The target was a putative beta-lactamase-inhibitor-like PepSY-like domain-containing protein from Flavobacteriaceae.

Target sequence: MKNKKLATVALTVLGAFTVFAQDINPNDVPVNLKQNFKQNYPQASDIEWEMNGQAYKVEFDANRQEYEIWYATDGNITKTEQEMTEADLPQTIKTVIADNYLGYKVDSVEKTIENGDITYKVELEKGWNDEKEVVFDENGKVLSEIID

Starting nanobody, numbered sequentially along the chain: QVQLQESGGGLVMTGGSLRLSCAVSGRTSSVGAVAWFRQAPGKEREFVSGMILLTDATYSADSVKDRFTISRDKTKNTVYLQMNSLKPEDTAVYYCAAQTWTKNLPYQVEENMDYWGQGTQVTVSS

Here is the predicted structure of the unmutated complex.
């Protein structure tokens, strides 16, 4: 989560845009947003605020795990991300990995909640140079797969 | 929709303990915070203890923070309120309430809660 890079290169006749997340000074974050965050997450550490377009994102550690919270301009939460381990995956997803990704190991897991939908982004590796990024819904259905 | 069901209330002697349960059902993934409120006869409903489900961070009212502990069992979608060293002034109907995960408002304020249980009676006798 921390040090995540947004690097999008698209070559078109009309050009392409990338919106880069930028760390910002805590004093530039709306006061009510910071106050509500501190009240709800009093044990958060390594707090980094970023501006992404006209919205804010906070990255932080709590309970030995990494979290991200995305805020809309009205202050409501639009997205959360949490890094977790293979052990934390739903059993249905573990079964799909074992059955359909033979020989792959789970390198990392990121749980996302957005618009009431839960997804798990799983980075799988096999051997030296075989890596896949697979996104599952909470029931183990593959939503996307990127081979690297 | 989210449904909340409290249980575990009852009659207990001063100094005793009770554990309240709040079973969360329906669209449980939409719940971002769970809090307990209580209302004694003739009094306004007041905040007792609450939890942010993303990180399990908790907060309890000063009057109970040394005696009450909120916790949860993720596998059962259940939030607990452990009440120790109970006093007669703890006598009240205890309500479980939930706030959706998108709401970035204090869960200590009852007007910010989206769903409510029916309440469970706790009576502490001398």

Every structure and every effect on binding described here was computed, and none was measured.

## Trial 1: T102I

Owing to T102I, the complex was predicted to weaken, and the starting design remained the baseline. T102 sat in the binder's CDR3, where its backbone shared a hydrogen bond with the backbone of the target's I77. I102 kept that bond. The mutation exchanged a small polar side chain for a larger, greasy one, but neither side chain made a recorded contact with the target, so the contacts don't explain the loss.

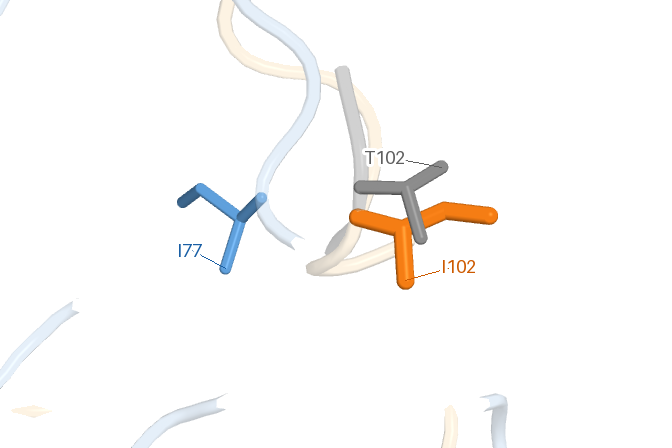
Close-up of T102I beside target residue I77, with the old side chain in gray, the new one in orange and the target in blue. Here and below, any dashes link polar atoms that lie close in one sampled model; the description keeps to bonds found in a majority of the models.

## Trial 2: L54I and P106D

With L54I and P106D in place, predicted binding to the target was far weaker than for the baseline, which was kept. L54, in CDR2, had lain against the target's Y41, Y67, I69 and T80, a largely greasy and aromatic patch. P106, in CDR3, had rested on the target's Q39. With both mutations made, the model could no longer place the binder reliably, so no new contacts can be trusted. Aspartate put a negative charge where an uncharged proline had been, which may have contributed, but the pair was tested together and the blame can't be divided.

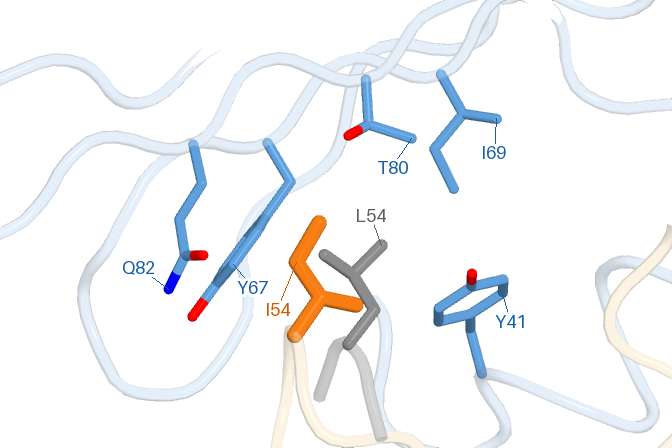
Close-up of L54I near target residues Y41, Y67, I69, T80 and Q82.

## Trial 3: S30D and N104E

The S30D and N104E changes seemed to help, according to the predictions, and both were carried into the new baseline. S30, in CDR1, had no lasting contact with the target, and D30 gained only a faint touch on G116. More changed at position 104 in CDR3. N104 had used its side chain to hydrogen-bond to the backbone of the target's G75 and had rested against Y71 and I77. E104 instead lay against L33, N36, F37 and Y71, and its side chain formed hydrogen bonds with N40 and Y71. The backbone hydrogen bond from position 104 to N36 survived.

The gain had a cost: W101 of the binder lost its contacts with the target's T78, K79 and I113, while K103 and Y107 picked up new ones. Glutamate's longer side chain probably let its acidic group reach polar partners that asparagine had not, although this trial alone doesn't separate N104E from S30D.

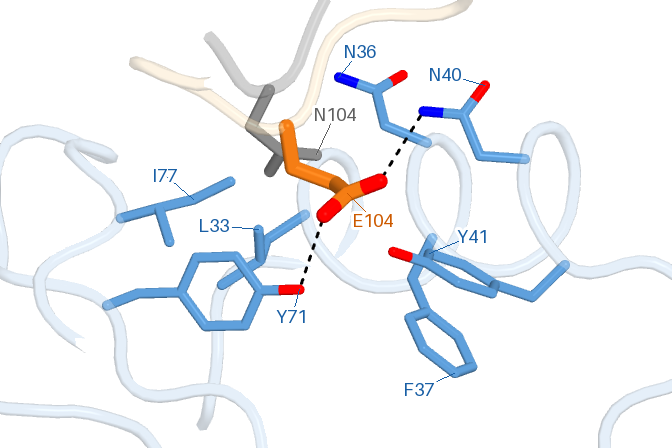
Close-up of N104E among target residues L33, N36, F37, N40, Y41, Y71 and I77.

## Trial 4: Q99M and T100S

Introduced into the binder together, Q99M and T100S gave a predicted affinity that was improved, and both joined the baseline. Neither CDR3 position had a steady contact with the target before or after. The differences appeared nearby: W101 regained T78 and I113 and added N115, while K103 let go of G75 and N76, and Y107 lost its backbone hydrogen bond to N40. Any benefit was therefore probably indirect, perhaps through how the loop presented W101, but the contacts don't settle it or say which mutation mattered.

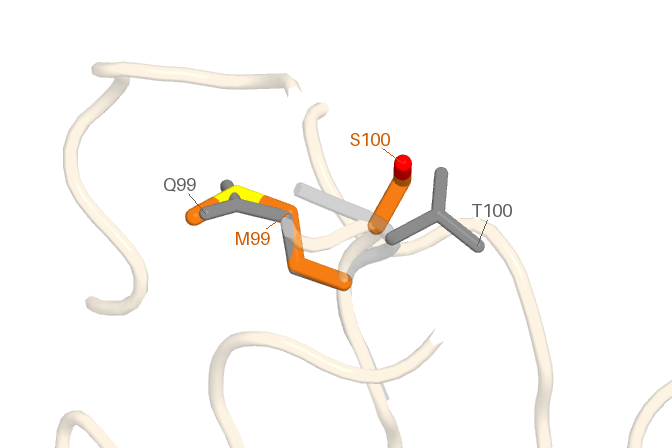
Close-up of Q99M and T100S, with no target residue close enough to be drawn.

## Trial 5: E104P and P106I

Introducing E104P and P106I into the binder greatly decreased its predicted affinity for the target, so the baseline stood. E104 had been bound to N36 through its backbone and to N40 and Y71 through its side chain, with further contact on L33, F37 and I77. P104 kept none of this and touched only G75. At position 106, proline had leaned on N36 and Q39, whereas isoleucine scarcely met N36. Proline's side chain has no polar group with which to replace glutamate's hydrogen bonds, a likely part of the loss, though P106I may have added to it.

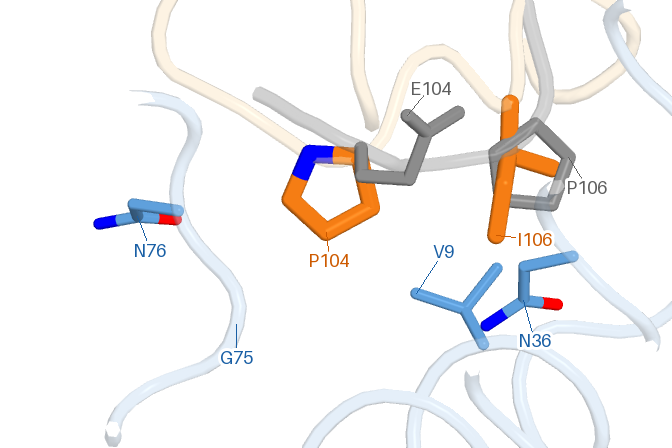
Close-up of E104P and P106I, with the old binder laid onto the new pose, near target residues V9, N36, G75 and N76.

## Trial 6: V31A

Once V31A was made, the predicted interaction with the target was strengthened, and A31 entered the baseline. Position 31, in CDR1, had no steady contact with the target with either side chain. Its neighbor R27, however, gained a side-chain hydrogen bond to the backbone of G116 and a salt bridge with D117. Two smaller contacts disappeared, T55 with A62 and Q108's packing against Q39. The smaller alanine may have given R27 room to approach the oppositely charged D117.

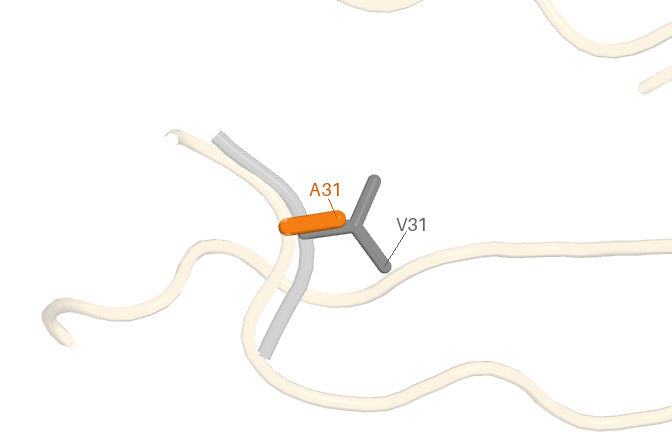
Close-up of V31A, with no target residue close enough to be drawn.

## Trial 7: T55V and E104N

Owing to T55V and E104N, the complex was predicted to weaken, and neither was kept. T55, in CDR2, had nestled against Y41, F60 and Y67 while its backbone hydrogen-bonded to N63. V55 retained all of that and added A62 and a backbone hydrogen bond to Q43. N104 kept the backbone bond to N36 but lost the side-chain bonds to N40 and Y71, along with contact on F37. It gained a side-chain hydrogen bond to the backbone of L33. Asparagine is shorter than glutamate, which may be why it missed those polar partners, but T55V could also have contributed to the decline.

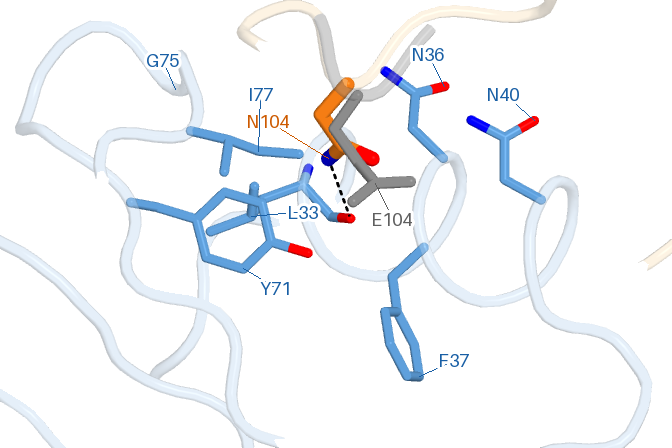
Close-up of E104N near target residues L33, N36, F37, N40, Y71, G75 and I77.

## Trial 8: L105E

With L105E in place, predicted binding to the target was far weaker than for the baseline, which did not change. L105, in CDR3, had offered a backbone hydrogen bond to N40. In the modelled variant the whole binder shifted, and E105 was left grazing T18 instead. Replacing a greasy side chain with a negatively charged one probably disfavored the original arrangement, though the contacts don't show how.

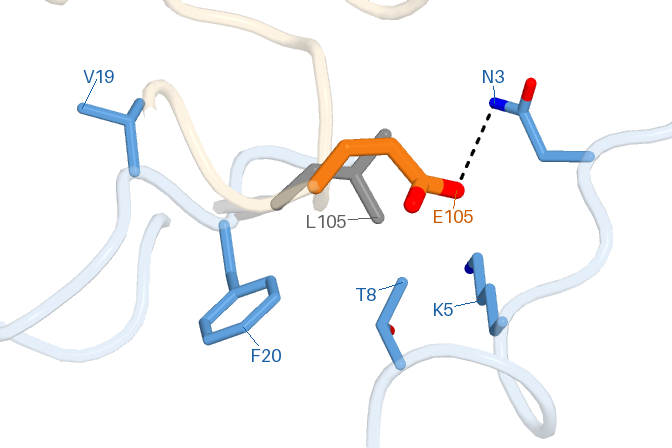
Close-up of L105E, with the old binder laid onto the new pose, near target residues N3, K5, T8, V19 and F20.

## Trial 9: T55W

The T55W change seemed to hurt badly, according to the predictions, and the baseline was retained. The threonine had fitted among Y41, F60 and Y67, with its backbone bonded to N63. With tryptophan there, no dependable placement of the binder emerged. Tryptophan is aromatic like its would-be neighbors, but it is much larger than threonine, and the likeliest reason is that the site had no room for it.

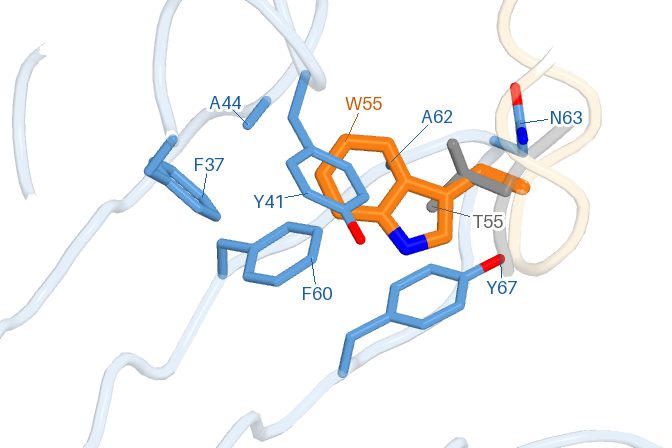
Close-up of T55W, laid onto the earlier design's pose, near target residues F37, Y41, A44, F60, A62, N63 and Y67.

## Trial 10: D30N

Introduced into the binder, D30N gave a predicted affinity that was conserved, and D30 stayed in the baseline. Both side chains made only slight contact with G116. Asparagine is close to aspartate in size but uncharged, so the negative charge at position 30 probably mattered little.

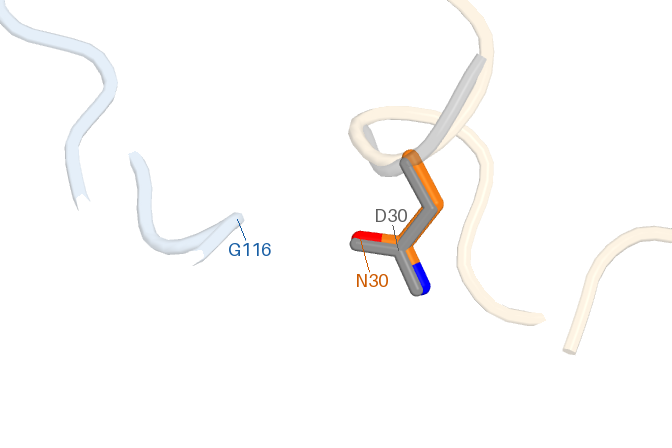
Close-up of D30N beside target residue G116.

## Trial 11: E104M

Introducing E104M into the binder greatly decreased its predicted affinity for the target, and E104 was kept. M104 preserved the backbone hydrogen bond to N36 and still lay against N36, F37 and Y71, even adding Y41 and I77. What vanished were the side-chain hydrogen bonds to N40 and Y71, together with the contact on L33. Because this was a single mutation, it isolates the position: greasy contact probably could not make up for the lost polar bonds.

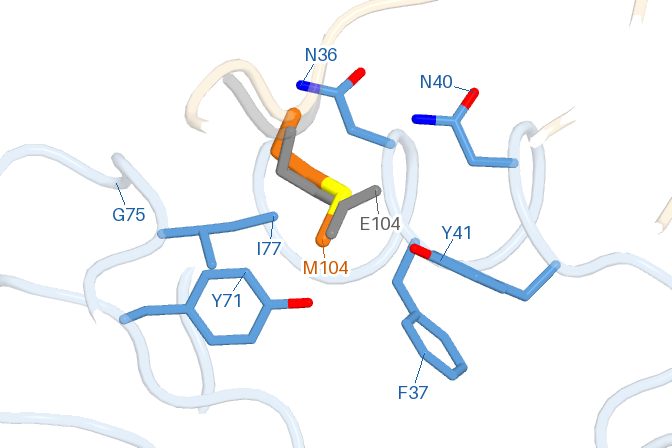
Close-up of E104M near target residues N36, F37, N40, Y41, Y71, G75 and I77.

## Trial 12: T55K and T102V

Once T55K and T102V were made, the predicted interaction with the target was severely undermined, and the baseline held. T55 had been in contact with Y41, F60 and Y67, and T102 had shared its backbone bond with I77. Neither arrangement could be modelled reliably afterward. Lysine brought length and a positive charge to a small site lined by aromatic rings, a plausible source of trouble, but T102V was present too.

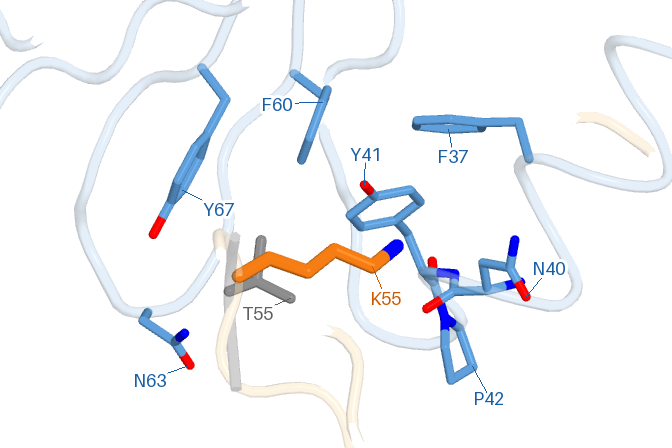
Close-up of T55K, laid onto the earlier design's pose, near target residues F37, N40, Y41, P42, F60, N63 and Y67.

## Trial 13: L54I and T102I

Owing to L54I and T102I, the complex was predicted to weaken greatly, and neither mutation was adopted. I54 held on to Y67 and T80 but lost Y41 and I69, while I102 kept the backbone bond to I77. Elsewhere, W101 lost K79 and E104 lost its packing against N36. Isoleucine is as greasy as leucine but differently shaped, so shape may have mattered at position 54. T102I alone had cost less in trial 1, which points the same way, though that test used an earlier baseline.

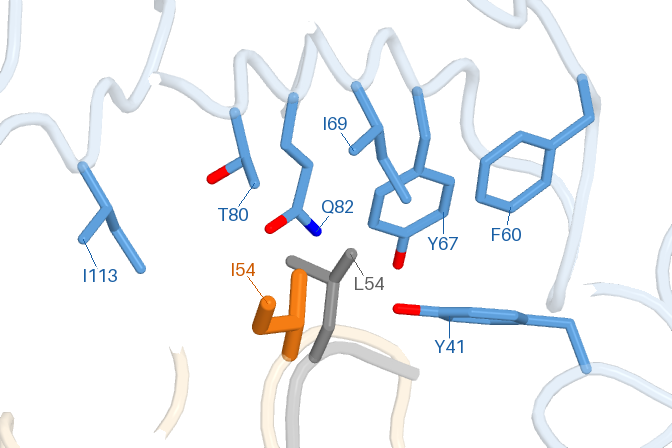
Close-up of L54I near target residues Y41, F60, Y67, I69, T80, Q82 and I113.

## Trial 14: T55L

With T55L in place, predicted binding to the target was weaker than for the baseline, so T55 remained. The leucine kept the backbone hydrogen bond to N63 and the contacts with Y41, F60 and Y67, and it added Q43 and A62. More contact accompanied weaker predicted binding, and the contacts don't explain why; leucine's extra bulk may have fitted poorly.

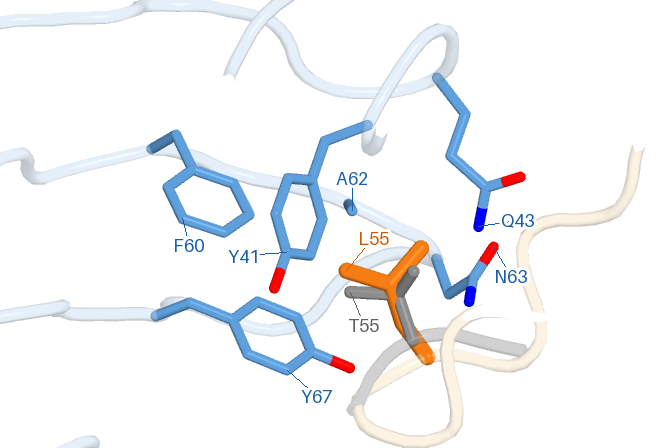
Close-up of T55L near target residues Y41, Q43, F60, A62, N63 and Y67.

## Trial 15: S29Y and W101L

The S29Y and W101L changes seemed to hurt, according to the predictions, and the baseline was unchanged. S29, in CDR1, had used its side chain to hydrogen-bond to the backbone of G116; Y29 lost that bond but still touched I118. W101 had spread across I77, T78, K79, I113, E114, N115 and G116, whereas L101 only brushed I77 and I113. R27 also lost its hydrogen bond to G116 and its salt bridge with D117. Leucine, smaller and not aromatic, probably could not cover tryptophan's broad footprint, but the share owed to S29Y is unknown.

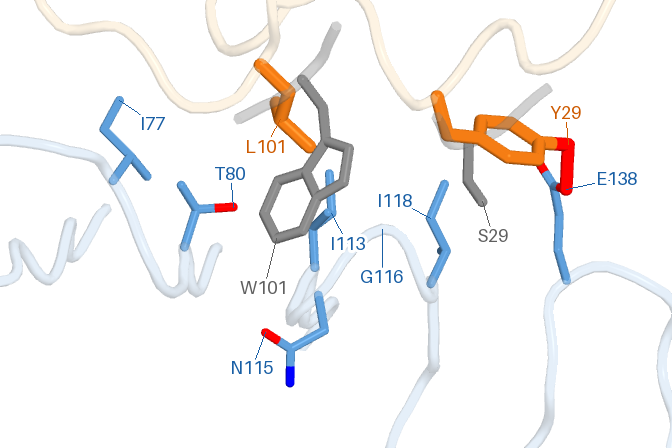
Close-up of S29Y and W101L near target residues I77, T80, I113, N115, G116, I118 and E138.

## The best design

The best design was the baseline from trial 6, carrying S30D, V31A, Q99M, T100S and N104E. Its predicted binding was far stronger than that of the starting nanobody.

Best nanobody sequence: QVQLQESGGGLVMTGGSLRLSCAVSGRTSDAGAVAWFRQAPGKEREFVSGMILLTDATYSADSVKDRFTISRDKTKNTVYLQMNSLKPEDTAVYYCAAMSWTKELPYQVEENMDYWGQGTQVTVSS

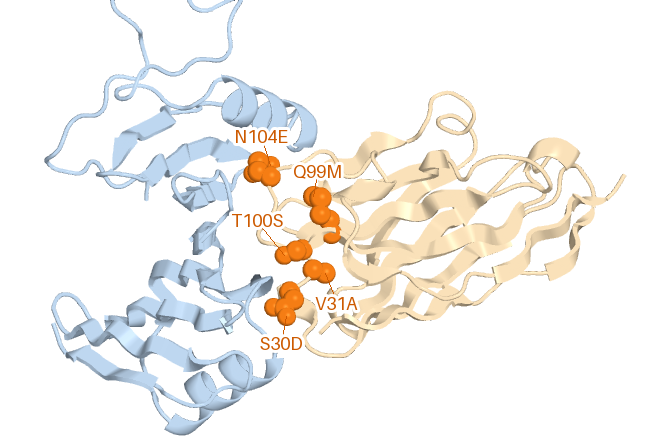
The whole complex of the best design, with the target in pale blue, the binder in pale orange and the side chains that differ from the start as orange spheres.

## What this target wants from a binder

The predictions favor a glutamate at binder position 104, able to hydrogen-bond with the target's N40 and Y71 while lying against L33, N36 and F37. Methionine alone was far worse there; asparagine and proline also fared poorly, though each came with another mutation.

At position 101 they favor a broad aromatic side chain across I77 to K79 and I113 to G116, with the caution that leucine was tested only alongside S29Y. Position 54 appears to want leucine against Y41, Y67, I69 and T80, since isoleucine did badly in both of its pairings. Position 55 favors small, polar threonine: tryptophan and leucine each failed alone, and valine and lysine failed in pairs.

Threonine is also preferred at 102, for reasons the contacts don't reveal, and a negative charge at 105 is best avoided. In CDR1, the predictions favor alanine at 31, with R27 free to pair with D117, while position 30 tolerates aspartate or asparagine equally. Q99M and T100S are worth keeping as a pair, because their effects were never separated.